The target was GTP cyclohydrolase 1 from the archaeal family Sulfolobaceae. Its site combined a hydrophobic surface, built from strands and neighbouring helices, with several charged side chains.

Target sequence: MEQESLNQERLVEEIAKRVKEILQLIGEDTEREGLKETPERVAKALLEMTSALRSPQPYIKVFSLAENENSSVEDQIVLVKDISFSSLCEHHLLPIIGKVHVAYVVGKSGKVAGLSKIIRLVNYYASRPQIQERLVEQIAEAIMKSDIQPKGVMVIGDALHMCTYVRGVKDREASLISLSTRGIFSTKPSLKSQVFRLINTSKKSSTFL

The starting design was a helical minibinder of 78 residues: GSDALFRFFERKANKLRDPRDRRHVLRILELARGFREQDMITYIFLYLVGFLRAAAARGQLDPEDSDFDEFDELWRRF

This is the structural model for those sequences.
Amino acid sequence: MEQESLNQERLVEEIAKRVKEILQLIGEDTEREGLKETPERVAKALLEMTSALRSPQPYIKVFSLAENENSSVEDQIVLVKDISFSSLCEHHLLPIIGKVHVAYVVGKSGKVAGLSKIIRLVNYYASRPQIQERLVEQIAEAIMKSDIQPKGVMVIGDALHMCTYVRGVKDREASLISLSTRGIFSTKPSLKSQVFRLINTSKKSSTFL
Amino acid sequence: GSDALFRFFERKANKLRDPRDRRHVLRILELARGFREQDMITYIFLYLVGFLRAAAARGQLDPEDSDFDEFDELWRRF
Repeated sequence: MEQESLNQERLVEEIAKRVKEILQLIGEDTEREGLKETPERVAKALLEMTSALRSPQPYIKVFSLAENENSSVEDQIVLVKDISFSSLCEHHLLPIIGKVHVAYVVGKSGKVAGLSKIIRLVNYYASRPQIQERLVEQIAEAIMKSDIQPKGVMVIGDALHMCTYVRGVKDREASLISLSTRGIFSTKPSLKSQVFRLINTSKKSSTFL
Repeated sequence: GSDALFRFFERKANKLRDPRDRRHVLRILELARGFREQDMITYIFLYLVGFLRAAAARGQLDPEDSDFDEFDELWRRF
């Protein structure tokens, strides 16, 4: 990504040129007030939403919860809930927006990751053309293999897919919920139930049921 | 900032006759607040204006609420 031949400013310009050409080919007046700024804004948005294609996976830095009391931290559930994410549906390059929840069970290492590191990891896997089911699988696998060394991981995605409105289905209310588990979350249903209860503990009355 | 556009879309959403259309726009706006400082908000705003123009064409907005000159001005300045 830092290669001079891939100059970021020039990449924005080149993509904006192609977006303008697409608009012209479909019959629009690209000089009209509502569209004059659009090619550059779309180019910037597209590059932001695909940034993981040009970056390595972030390192998940860990720290100890309690150094001299192994039993006090092992088996604790850590939940990072309500992580906002946005991605591109790889079928149509239309937005997916929603929430990701990440839970893991502290293993023998006693290690945890900071909130920002989990959020950054989610955004990394979201910042590419995606399928929501693959997104949650990739996050779960990355955490399971990380220096956290957790006993298990549970990742939930709940998102709106804008392509369902643009294309024939036109459902305005559906969201897609996907779940990926690793380790102890795959073998102990009560742990999954605990996580769902924790996700809902601070929710006010809402349309999500 | 994006605040003026968020307020514009909220006002239009609240004038939609079909409650399903209204909930759709408001739900997207709530999710989009987490991205208001990111370039991807452009993609969401373009989707929403297209959705509202289509809804207006179906008669979901009163005629006085069915022009989008305000959007064009806010978009130009955004």

Binder helices 2 and 3 covered the target's L88, P95, I97, L160 and M162. Helix 2 also reached the target's R172 and E173, while helices 3 and 4 met the target helix carrying T38, R41 and E48. All structures and binding effects described here were computed, not measured.

## Mutant 1: position 38

The substitution was Q to K at position 38, a binder loop residue that rested against the target's E48. With it, the binder was predicted to grip the target less well, and the starting design remained the parent. Lysine beside glutamate might have seemed attractive, but there was no reliable model of the complex to explain the loss.

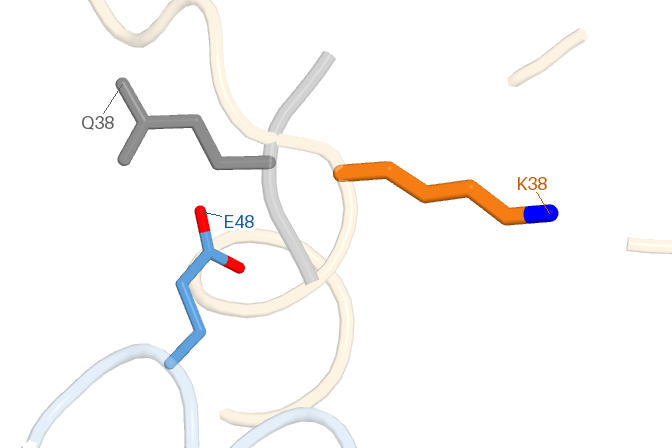
Q to K at position 38 near target E48, with the old side chain gray, the new one orange and the target residue blue. These views use one predicted model apiece and draw its polar contacts as dashes; the text counts only contacts that most of the models share.

## Mutant 2: positions 24 and 75

This mutant combined H to F at position 24 with W to F at position 75. The histidine touched target Y165 and hydrogen-bonded to the R172 backbone; the tryptophan hydrogen-bonded to target T38 and lay against R41. The modelled complex seemed about as tightly bound, and neither substitution was kept. Both side-chain hydrogen bonds disappeared, but F24 packed against target L160 and R172, and F75 still met R41, so aromatic packing may have sufficed.

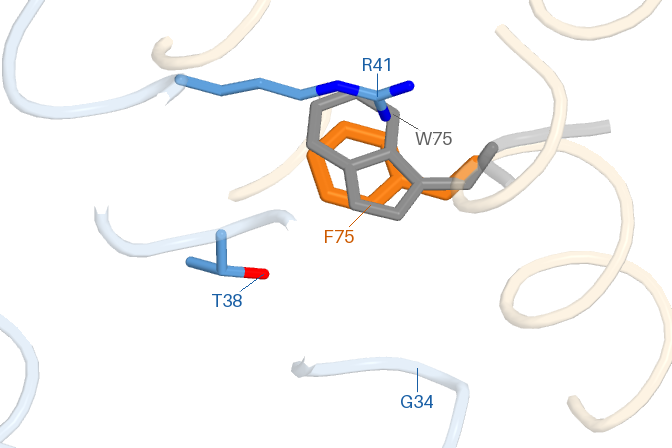
W to F at position 75, with target G34, T38 and R41.

## Mutant 3: position 20

R to A at position 20 removed a helix 2 arginine that lay against the target's R172. Recognition was predicted to continue much as before, and the parent stood. Alanine only grazed target R172 and E173, so any relief of charge repulsion may have been offset by lost packing.

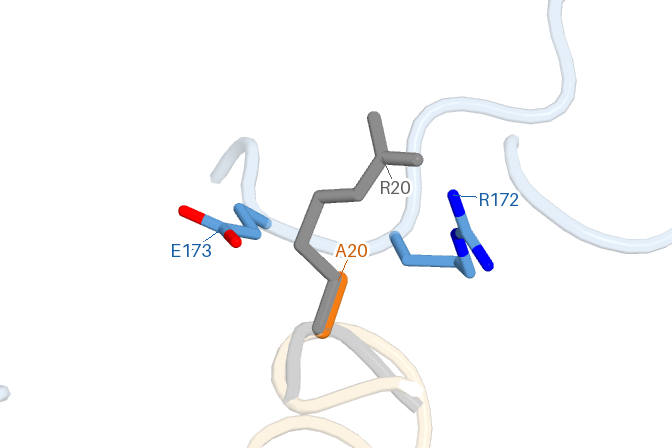
R to A at position 20, with target R172 and E173.

## Mutant 4: positions 27 and 47

R to Y at position 27 came with Y to K at position 47. The arginine, on helix 2, touched target L160 and F208 and hydrogen-bonded to the E173 backbone; the tyrosine, on helix 3, covered target M162 and Y165. The pair was computed to be strongly destabilizing for binding and was dropped. No dependable pose emerged. Placing a lysine against hydrophobic surface was a plausible cost, though either substitution could have been responsible.

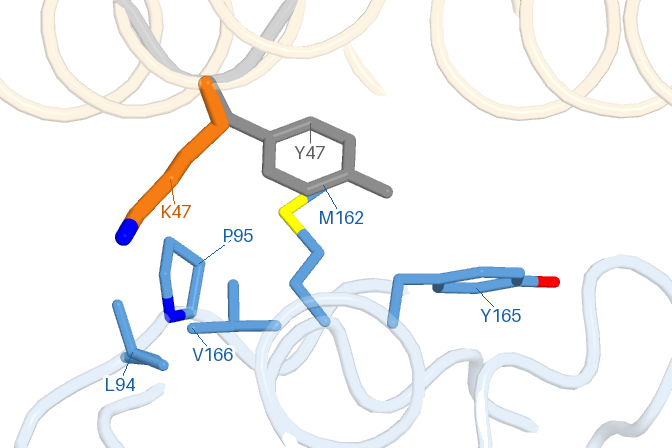
Y to K at position 47, laid onto the parent's pose, with target L94, P95, M162, Y165 and V166.

## Mutant 5: position 20

R to P at position 20 again replaced the arginine beside target R172. The mutant was expected to roughly equal the parent in binding and was not retained. Like alanine, proline scarcely reached target R172 and E173, suggesting that this position contributed little.

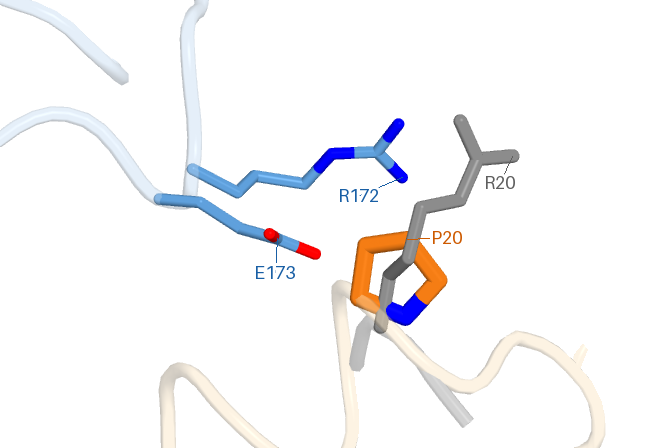
R to P at position 20, with target R172 and E173.

## Mutant 6: positions 39 and 75

D to A at position 39 was paired with W to F at position 75. The aspartate, at the start of helix 3, touched target K44, A45 and the like-charged E48; the tryptophan met target T38 and R41. The predicted outlook for binding was neutral, leaving the parent in place. A39 shed the repulsion but also the contact with target K44, and F75 again lacked the bond to T38. Small gains and losses perhaps cancelled.

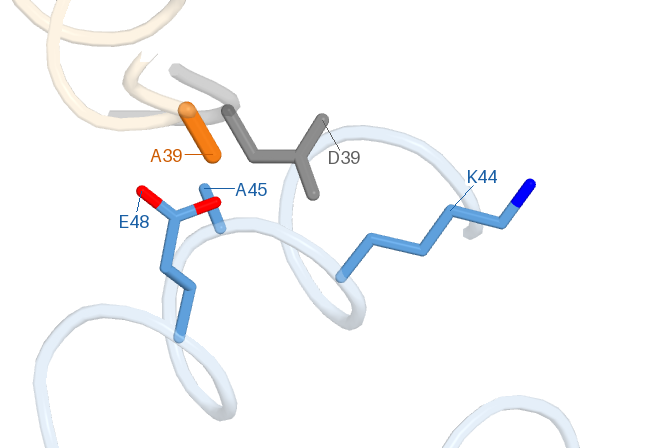
D to A at position 39, with target K44, A45 and E48.

## Mutant 7: positions 31 and 42

Here L to M at position 31 accompanied T to R at position 42. The leucine, on helix 2, sat on target I97, G98, K99 and L160, and the threonine, on helix 3, touched target R41. This binder was predicted to hold the target less firmly and was set aside. Its pose was uncertain, so repulsion between the new arginine and target R41, or a poorer fit of the flexible methionine, remained conjecture.

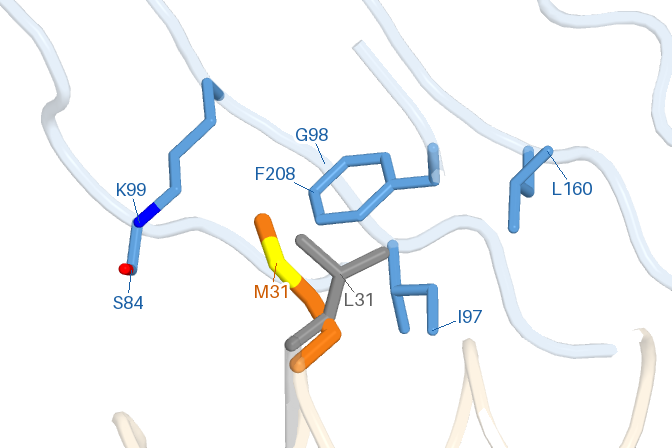
L to M at position 31, with target S84, I97, G98, K99, L160 and F208.

## Mutant 8: positions 39 and 43

D to V at position 39 altered the aspartate beside target K44, A45 and E48, while Y to N at position 43 replaced a ring lying on target M49, L88 and P95. The predicted complex seemed far more loosely bound, and the parent stayed. The binder could not be placed with confidence. Since position 39 had tolerated alanine, losing the ring's hydrophobic packing was the likelier cause, although valine also suits helices less well.

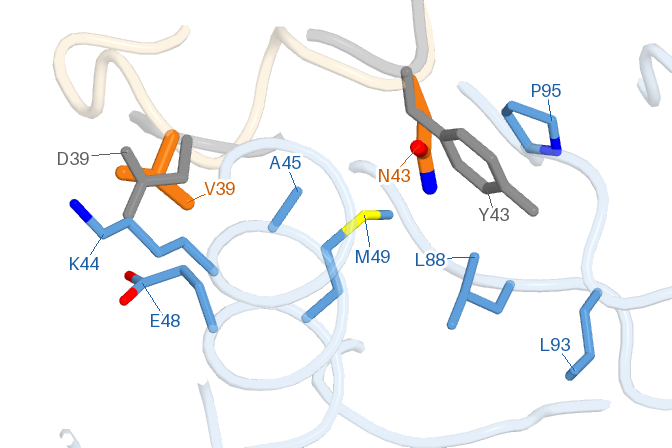
Y to N at position 43 and D to V at position 39, with target K44, A45, E48, M49, L88, L93 and P95.

## Mutant 9: positions 20 and 39

R to A at position 20 and D to A at position 39 removed the charges facing target R172 and E48, respectively. Predicted recognition was essentially unaltered, and neither was carried forward. A20 made little contact, while A39 still touched target A45 and E48. Apparently these like-charge pairs were no great burden.

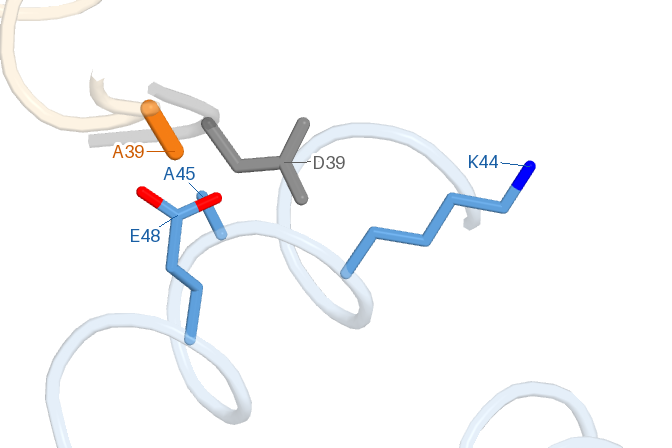
D to A at position 39, with target K44, A45 and E48.

## Mutant 10: position 34

G to P at position 34 changed a glycine in the binder's loop between helices 2 and 3 that had no consistent target contact. The mutant was expected to surpass the parent in binding by a wide margin, and it became the new parent. The proline rested on target S84. That contact seemed modest for so large an effect, so proline probably also stiffened the loop in a shape suited to the site.

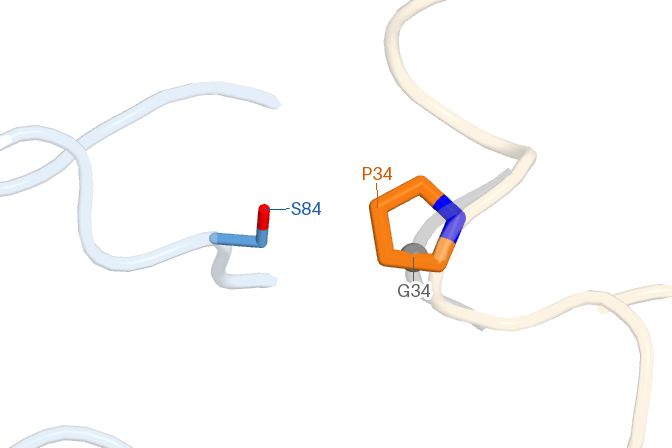
G to P at position 34, with target S84.

## Mutant 11: position 47

Y to W at position 47 enlarged a ring that, in this parent, touched target M162, Y165 and V166. The substitution was computed to be neutral for binding and was not kept. Tryptophan still covered target M162 and Y165, though not V166, suggesting that either aromatic could serve.

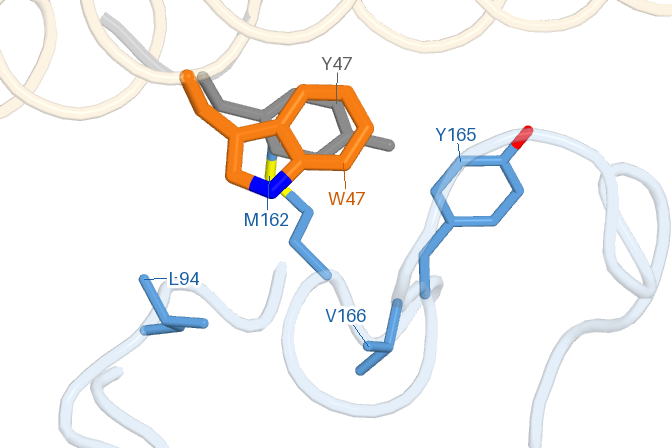
Y to W at position 47, with target L94, M162, Y165 and V166.

## Mutant 12: positions 35 and 75

F to H at position 35 came with W to V at position 75. The loop phenylalanine lay along target S84, F85 and S86; the tryptophan packed against target R41 and hydrogen-bonded to T38 and the backbone of target G34. The predicted outlook for binding was negative, so the parent stood. H35 kept the same neighbours, whereas V75 retained only its backbone hydrogen bond to target R41. Because phenylalanine had been tolerated at 75, lost aromatic packing was a reasonable explanation, though the more polar histidine may have contributed.

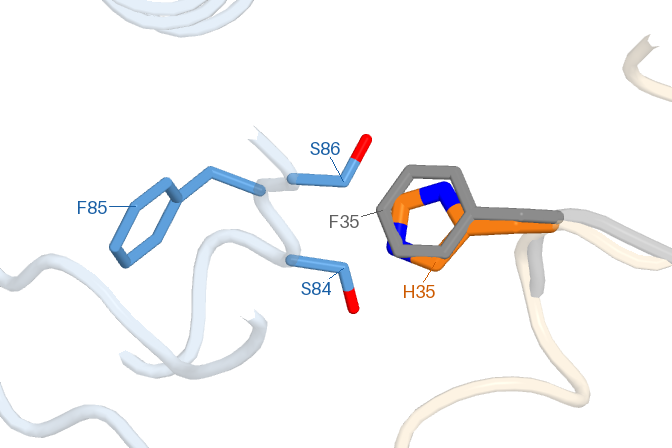
F to H at position 35, with target S84, F85 and S86.

## Mutant 13: positions 20 and 40

R to A at position 20, beside target R172, was combined with M to R at position 40. The methionine, on helix 3, touched target M49 and S86, and its backbone bonded to E48. This binder was predicted to grip the target better, and both substitutions passed into the parent. R40 formed a salt bridge with target E48 and hydrogen bonds to S86 and S127, while still packing against M49. As A20 had been neutral in the starting design, these polar contacts probably supplied the gain.

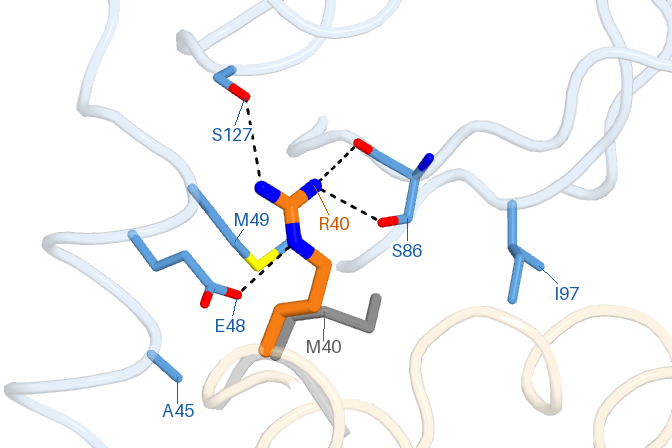
M to R at position 40, with target A45, E48, M49, S86, I97 and S127.

## Mutant 14: position 42

T to S at position 42 removed a methyl group from a residue then touching target R41 and V42. The modelled complex seemed more tightly bound, and this mutant became the parent. Serine only brushed target R41, while the binder's L46 now reached target T38. The smaller side chain may have let helix 3 settle differently, but the contacts gave no clear explanation.

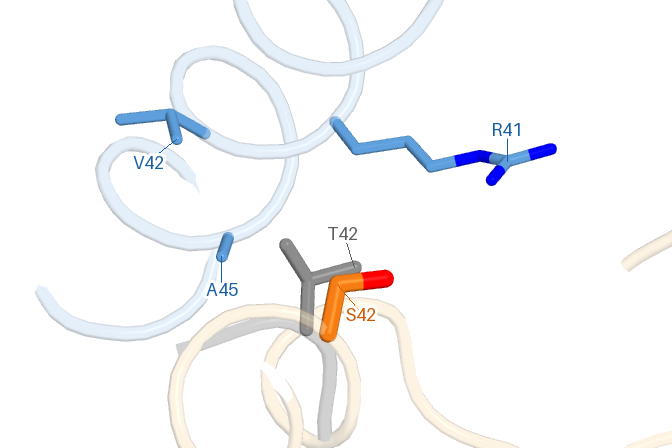
T to S at position 42, with target R41, V42 and A45.

## Mutant 15: positions 23 and 31

R to Y at position 23 and L to A at position 31 both fell on helix 2. The arginine formed a salt bridge with target E173, and the leucine covered target I97, G98, K99 and L160. Recognition was predicted to deteriorate, and the parent was retained. Y23 touched target E173 without the charge pairing, and A31 reached only I97. Either loss could have accounted for the result.

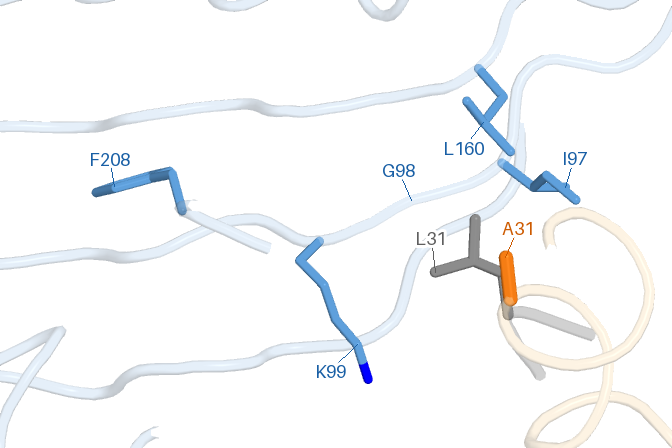
L to A at position 31, with target I97, G98, K99, L160 and F208.

## The resulting design

The best design was mutant 14, carrying A20, P34, R40 and S42: GSDALFRFFERKANKLRDPADRRHVLRILELARPFREQDRISYIFLYLVGFLRAAAARGQLDPEDSDFDEFDELWRRF

It was predicted to bind far better than the starting design, with a confidently modelled interface.

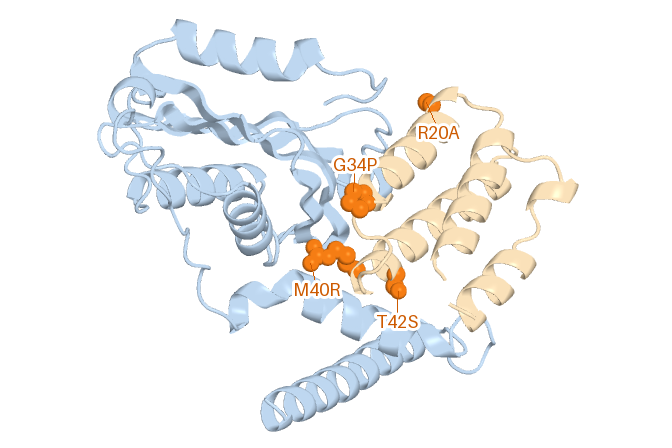
The whole final complex, with the target pale blue, the binder pale orange and side chains that differ from the start as orange spheres.

## What the target wanted

The predictions favored proline in the binder's loop at 34, arginine at 40 to reach target E48 and S86, and serine over threonine at 42. Around these, the favored interface kept leucine at 31 over target I97 and L160, with aromatic rings at 35 along the S84 strand, at 43 on L88 and P95, at 47 on M162 and at 75 against R41. The binder's D18, D21 and R23 supplied charges complementary to target R172 and E173, although the aspartates were never varied.

Removing like charges at binder positions 20 and 39 brought no predicted benefit by itself. The predictions argued against lysine at 38 and, less certainly because the substitutions came in pairs, against shrinking the side chains at 31, 43 or 75, or placing positive charge at 42 or 47.